Side-chain swaps in a nanobody designed against a CARD domain-containing protein

The surface covered by this nanobody was a helical face of a CARD domain-containing protein from the Microgenomates group, where many charged side chains lay among a few hydrophobic ones. All structures and binding outcomes described here were computed, not measured.

Target sequence: MTDKAKAKAIVTLENLRLVESEIFRVASRHGVKSVDELDNLITKGKLSEDKVGEDLFRLDHLISEKDRLEKELKKLSVKKSYAWKSLQDLL

Starting nanobody sequence: QWQLVESGGGLVQAGGSLRLSCTASGFAVSKHGMAWYRQTAGNEREWVAFILIEGETGYAKSVKGRFTISRDNAKNTVYLQMNSLKPEDTAVYYCATLDYSGGDLEPREYWGQGTPVTVSS

In silico complex, binder last:
């Protein structure tokens, strides 16, 4: 892996961790543990209250960004479970 | 550069209708959720409506049944059709989107300049 590819992988992994943490935080406010559970709330129309509308809008963008970052890791042949310590040792 | 430009605001009598437009540049409205907010003097911006990336819509209680958000991907434009307008709808209306690609816990927020709407009794 080139030095440019290593740097890109580290940034992508860190950004993915931040995005996944924020998704969990927002989802937890609505009593759900996963993206699939949140999709059920959307499908059932339970998120029609004003206070949840902004969170849903925010979460929609977070999920889109997560998907983009996962695709980028796939292009770099880096698994999400790849040990952070091992990647840092290469730097 | 991401930009949002609102238009279509004006003066209308109660019970009337207006259609607001928000034209985006630098990104595709088909690839990002879009929202409308409104603000009166001395108050925080209030969420009005959204259209999500896959097209699902949502509305604040105060406007549900009267306002409709839609988008035209070919024109890269989002609309807010406002019917049965009330004096309470008087505000500056803003369209907005979010960008989480910057790697921060807080997203970048992109807002238009606003388009004023006045509903007279």
């Amino acid at each position: 892996m080139t030095d440019k590819a290593k740097a890109k992988a580290i940034v992508t992994l860190e950004n993915l961790r931040l995005v996944e943490s924020e998704i969990f935080r927002v989802a937890s406010r609505h009593g759900v543990k996963s993206v699939d559970e949140l999709d059920n709330l959307i499908t059932k129309g339970k998120l029609s209250e004003d206070k949840v509308g902004e969170d849903l809008f925010r979460l929609d963008h977070l999920i889109s960004e997560k998907d983009r970052l996962e695709k980028e890791l796939k292009k770099l042949s880096v698994k999400k479970s790849y040990a952070w310590k091992s990647l840092q040792d290469l730097l | 550069q991401w930009q949002l430009v609102e238009s279509g605001g004006g003066l209308v009598q109660a019970g009337g209708s207006l259609r607001l437009s928000c034209t985006a540049s630098g990104f595709a409205v088909s690839k990002h959720g879009m929202a409308w907010y409104r603000q009166t003097a001395g108050n925080e911006r209030e969420w009005v409506a959204f259209i999500l990336i896959e097209g699902e819509t949502g509305y604040a209680k105060s406007v549900k049944g009267r306002f409709t958000i839609s988008r035209d991907n070919a024109k890269n434009t989002v609309y807010l059709q406002m019917n049965s307008l009330k004096p309470e709808d008087t505000a500056v209306y803003y369209c907005a989107t979010l960008d989480y690609s910057g790697g921060d816990l807080e997203p970048r927020e992109y807002w238009g300049q606003g388009t004023p709407v006045t509903v007279s009794s």

Residues were numbered sequentially along each chain, without an antibody numbering scheme. Each trial made several swaps in the parent sequence, meaning the best design up to that point, and was compared with it. CDR1, CDR2 and CDR3 are the nanobody's binding loops, and residues belong to the nanobody unless assigned to the target.

Trial 1. According to the model, L52H+I53R+L98N likely diminished binding. Three aliphatic side chains, two in CDR2 and one in CDR3, became polar or charged. Neither design could be placed reliably on the target, so contacts offered no explanation, and the parent sequence was kept.

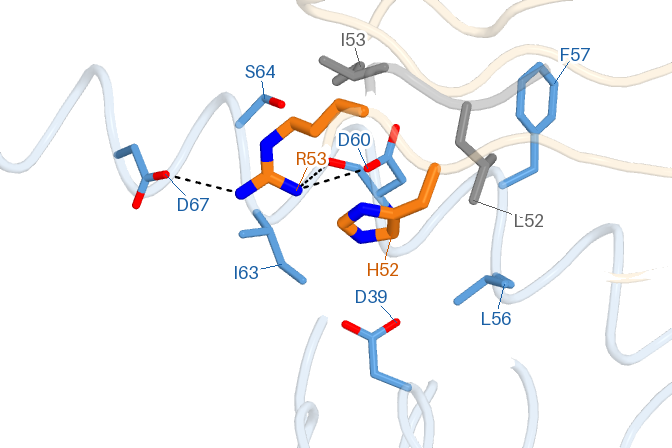
I53R and L52H near target Phe57, Asp60 and Ser64, with old side chains gray, new ones orange and target residues blue. Here and below, any dashes link polar atoms that lie close in one sampled model; some don't hold up in repeat predictions, and the text doesn't count them.

Trial 2. All told, the E56Y+G58L variant was predicted to bind far more strongly. A credible complex appeared, with CDR2 Tyr56 hydrogen-bonded to target Glu49 and Leu58 resting against target Glu49 and Leu56. Removing a negative charge near an acidic patch may have helped, as may adding a hydrophobic side chain where glycine had none. Both swaps were carried forward.

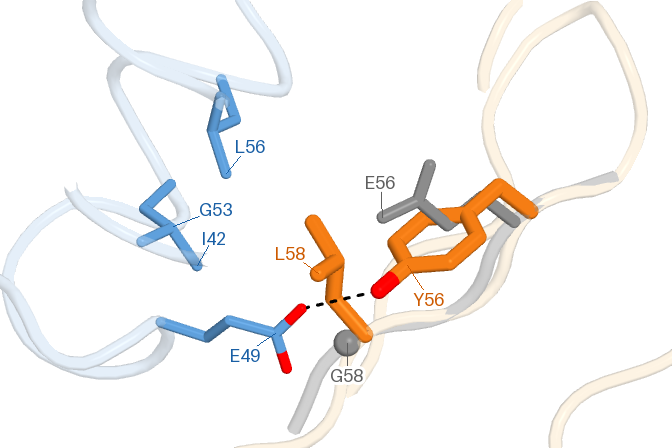
G58L and E56Y beside target Glu49, Gly53 and Leu56.

Trial 3. The computed effect of G33P+A35S+I51L on binding was about neutral. In CDR1, Pro33 preserved the backbone hydrogen bond to target His61 and added packing on target Phe57, Asp60 and His61, while Ser35 met target Phe57 as alanine had. Leu51 lost a marginal contact, and Tyr56 lost its hydrogen bond to target Glu49. Gains and losses may have cancelled, and the swaps were not retained.

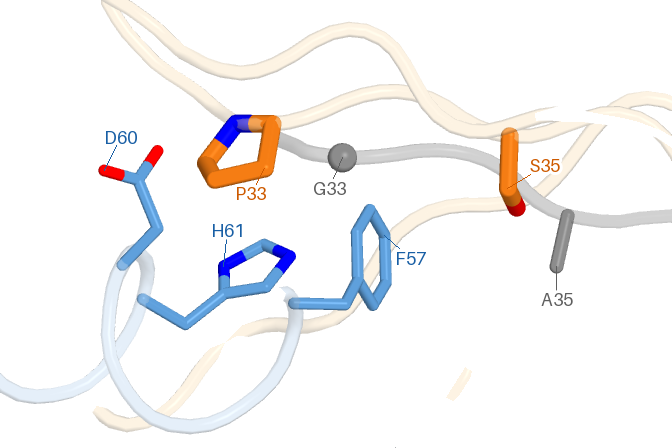
G33P and A35S with target Phe57, Asp60 and His61.

Trial 4. The model indicated that F50M+I51M+D104P likely enhanced binding. Both CDR2 methionines met the same target residues as their predecessors. In CDR3, Pro104 settled against target Leu18 and Val19, whereas aspartate had made no lasting contact. A nonpolar ring plausibly suited that hydrophobic pair better than a carboxylate, although its contribution was not isolated. All three swaps entered the parent sequence.

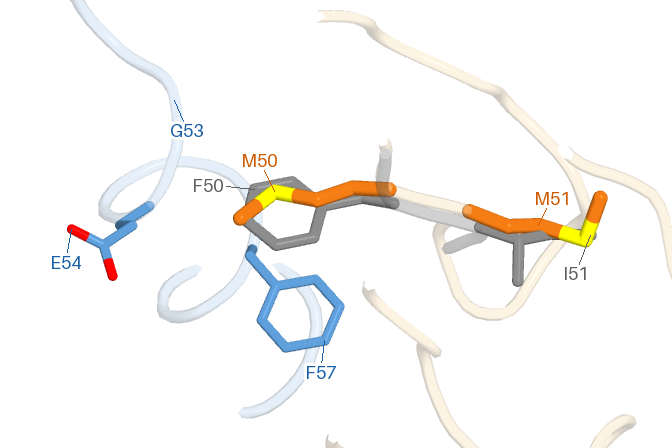
F50M and I51M near target Gly53, Glu54 and Phe57.

Trial 5. Overall, the G33L+M50V variant was expected to bind far more weakly. Gly33 had bonded through its backbone to target His61, and Met50 had covered target Gly53, Glu54 and Phe57. Leucine may have crowded the first site, or valine fallen short of the second, but no dependable complex was available to check. The variant was dropped.

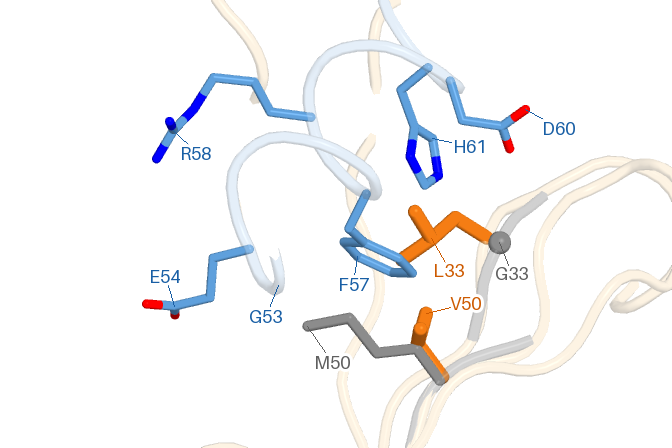
M50V and G33L laid onto the parent pose, near target Glu54, Phe57 and His61.

Trial 6. The predicted effect of L52M+Y59K+Y100A was strongly detrimental. Tyr100 in CDR3 had spanned target Arg58, His61, Leu62 and Glu65, of which alanine reached only His61 and Glu65. In CDR2, Met52 lost leucine's contact with target Phe57, and position 59 remained peripheral. Reduced packing in both loops was a reasonable explanation, and the parent sequence stood.

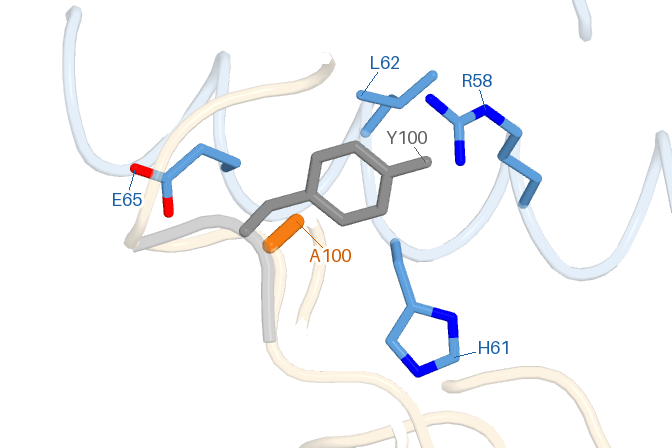
Y100A among target Arg58, His61, Leu62 and Glu65.

Trial 7. Judging from the model, H32Q+L58T likely weakened binding. Gln32 in CDR1 only grazed target His61, as histidine had. The smaller, polar Thr58 gave up leucine's packing on target Glu49, and the Tyr56 hydrogen bond to that residue also disappeared, suggesting a loosened edge of the interface. Neither swap was kept.

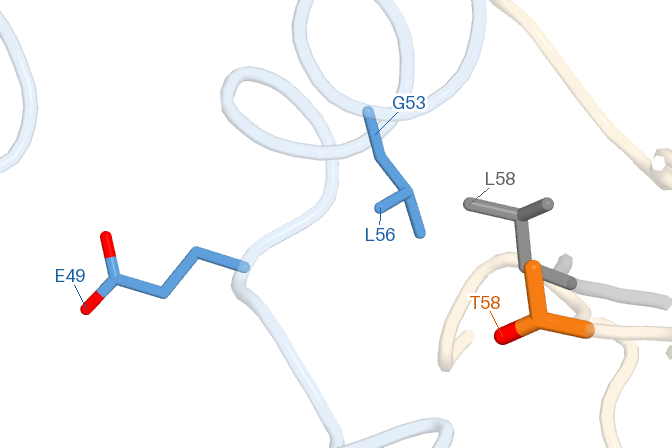
L58T beside target Glu49, Gly53 and Leu56.

Trial 8. On balance, the L52W+Y59K variant was predicted to bind more weakly. Leu52 had sat against target Leu56, Phe57 and Asp60, whereas tryptophan met target Asp60 and Ile63, and Lys59 found no steady partner. The nanobody shifted, perhaps to accommodate the bulky indole, and framework Tyr37 lost its hold on target Glu54. The variant was set aside.

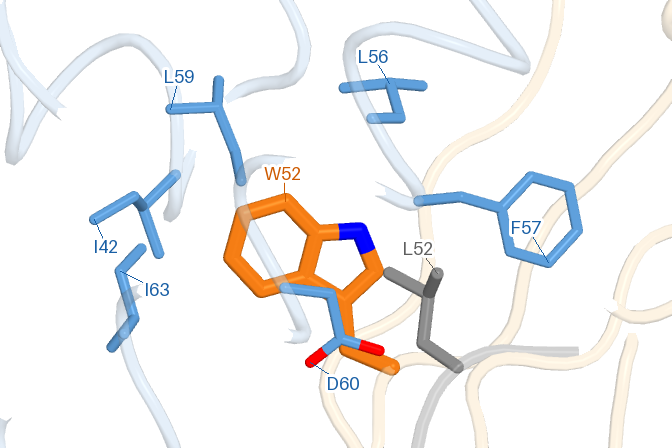
L52W with target Leu56, Phe57, Asp60 and Ile63.

Trial 9. The modelled effect of L58V+T97L was highly unfavorable. Val58 touched target Leu56 instead of Glu49, while position 97 in CDR3 stayed at the fringe. Despite some new contacts, Met50, Leu52 and Ile53 lost their packing on target Glu54, Phe57 and His61, respectively. CDR2 seemed less well seated, and the parent sequence was retained.

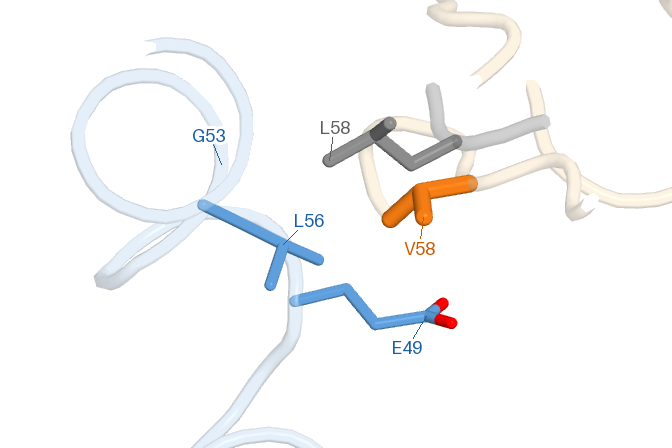
L58V near target Glu49, Gly53 and Leu56.

Trial 10. By the model's account, L52I+Y59K likely diminished binding greatly. Isoleucine branches closer to the backbone than leucine and may have fitted poorly against target Leu56, Phe57 and Asp60. However, the variant had no trustworthy placement, and a cost from Lys59 could not be excluded. Both swaps were discarded.

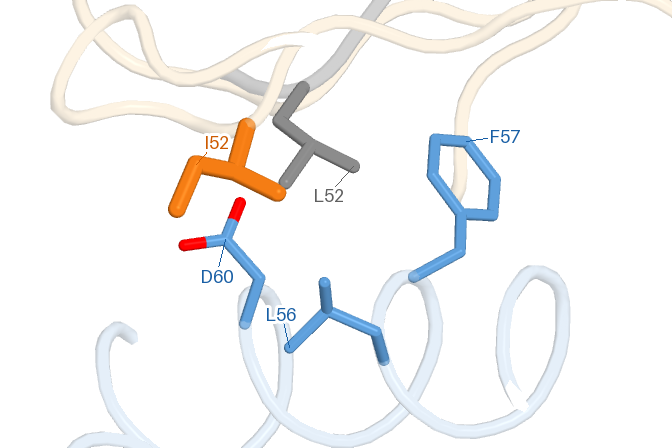
L52I with target Leu56, Phe57 and Asp60.

Trial 11. All told, the I53V+L58T variant was computed to bind much more weakly. The shorter Val53 kept its backbone hydrogen bond and packing with target Asp60 but no longer reached target His61. Thr58 formed a hydrogen bond to target Glu49 as Tyr56 lost its own, and Met50 and Leu52 shed some packing. New polar contacts apparently did not compensate, and the parent sequence remained.

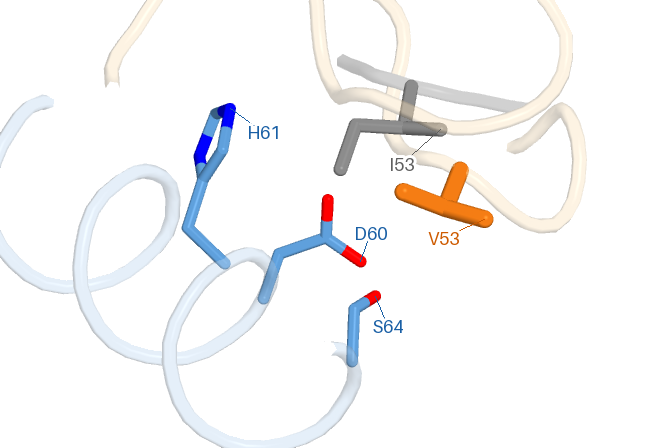
I53V beside target Asp60, His61 and Ser64.

Trial 12. The expected effect of L52R+S101Y on binding was detrimental. Arg52 formed salt bridges with target Asp39 and Asp60, and Tyr101 in CDR3 lay against target Arg68, which serine had only brushed. Yet position 52 left target Phe57, Ile53 lost its backbone bond to target Asp60, and the nanobody's Glu54 approached that same carboxylate. These costs probably outweighed the ion pairs, and the variant was dropped.

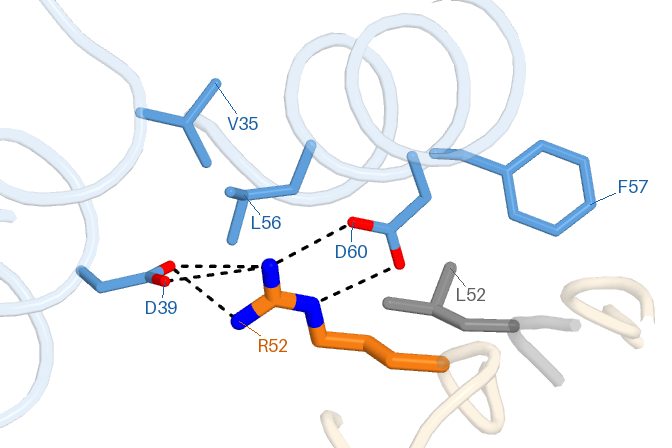
L52R among target Asp39, Leu56, Phe57 and Asp60.

Trial 13. The model suggested that L52F+P104L likely reduced binding sharply. Phe52 lacked leucine's contact with target Phe57, and Leu104 did not reproduce proline's packing on target Leu18 and Val19. Both replacements were hydrophobic, so shape or loop geometry presumably mattered too. Neither was carried forward.

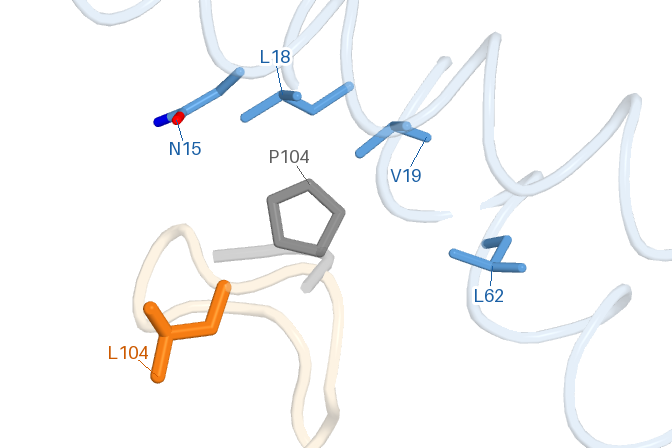
P104L near target Leu18, Val19 and Leu62.

Trial 14. Overall, the M51I+Y56R variant was predicted to bind more strongly. Position 51 returned to isoleucine and still only skimmed target Phe57. Where Tyr56 had packed against and hydrogen-bonded to target Glu49, arginine formed salt bridges with both target Asp39 and Glu49, and Leu58 regained target Leu56. Charge complementarity was the likeliest cause, though the swaps were not separated. This variant became the parent sequence.

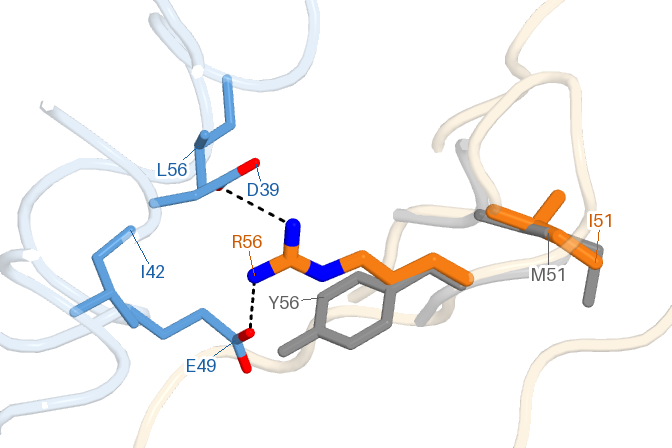
Y56R and M51I with target Asp39, Glu49 and Leu56.

Trial 15. The computed effect of T57R+Y100K was severely detrimental. Arg57 in CDR2, like threonine, scarcely met target Glu49. Lys100 kept target Glu65 and bonded to target Ser64, but lost tyrosine's hydrogen bond to target Arg58 and its packing on target Arg58, His61 and Leu62. A flexible chain seemed a poor substitute for the broad ring, and the swaps were not kept.

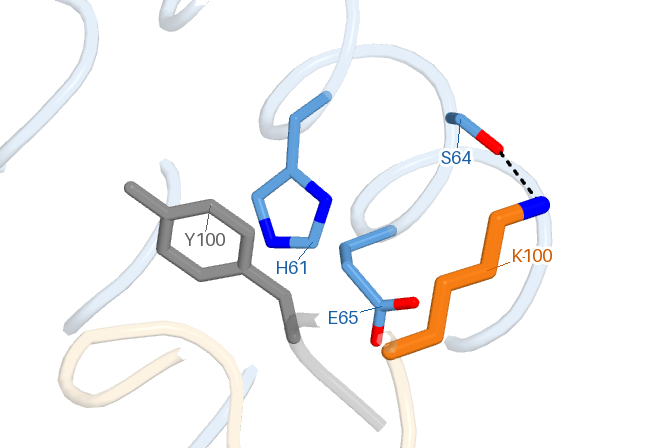
Y100K near target His61, Ser64 and Glu65, with the parent laid onto the new pose.

Trial 16. According to the model, G33M+I53F+T97S likely weakened binding by a wide margin. Gly33 and Ile53 had made backbone hydrogen bonds to target His61 and Asp60, respectively, while Thr97 had been peripheral. Larger side chains might have obstructed that close approach, but without a reliable complex this remained conjecture. The parent sequence stood.

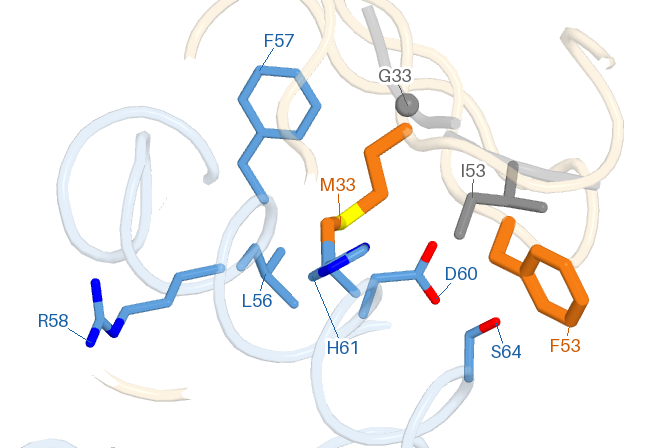
G33M and I53F beside target Phe57, Asp60 and His61.

Trial 17. Taken as a whole, the I53Y+L58M+P104A variant was expected to bind far more weakly. Tyr53 kept the backbone bond to target Asp60 but lost the packing there, and framework Lys61 stopped packing on target Asp50. Met58 and Ala104 retained their predecessors' partners, so the contacts only partly explained so large a decline. The variant was discarded.

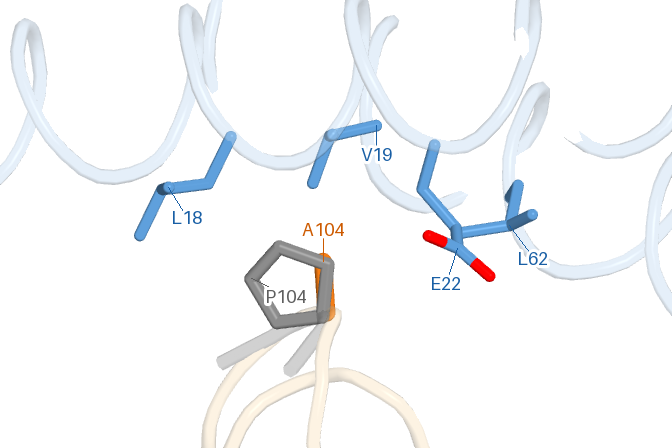
P104A with target Leu18, Val19 and Glu22.

The best design in the series came from trial 14. It differed from the start by F50M+E56R+G58L+D104P and was predicted to bind far better, with moderate confidence in the modelled interface.

Final nanobody sequence: QWQLVESGGGLVQAGGSLRLSCTASGFAVSKHGMAWYRQTAGNEREWVAMILIEGRTLYAKSVKGRFTISRDNAKNTVYLQMNSLKPEDTAVYYCATLDYSGGPLEPREYWGQGTPVTVSS

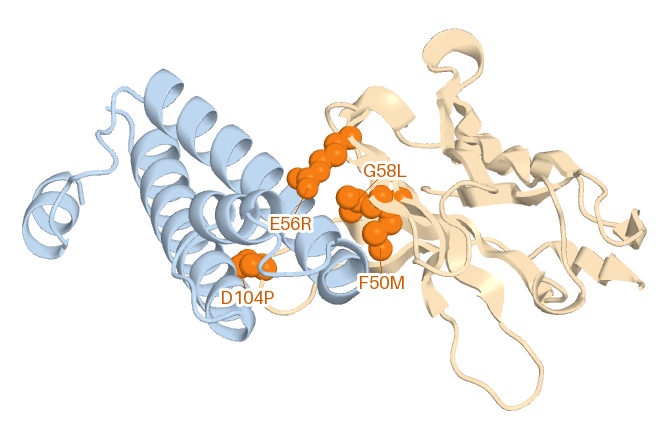
The final complex, with the target pale blue, the nanobody pale orange and side chains differing from the start as orange spheres.

The predictions favored a binder that surrounded target Phe57 with nonpolar side chains, here Ala35, Met50, Leu52 and Leu98, while Gly33 and Ile53 made backbone hydrogen bonds to target His61 and Asp60. Around this center they favored a positive charge at position 56 for target Asp39 and Glu49, leucine at 58, a broad aromatic ring at 100, and compact proline at 104 against target Leu18 and Val19. Framework Tyr37, Trp47 and Lys61 completed the interface along target Asp50, Gly53 and Glu54.

The predictions disfavored variants that replaced Leu52, Ile53 or Tyr100, exchanged Leu58 for threonine, valine or methionine, or put a long side chain at 33, where proline had been tolerated. Because swaps always came in groups, these preferences were inferences. Added charge appeared most useful where it met an opposite charge and left the central packing intact.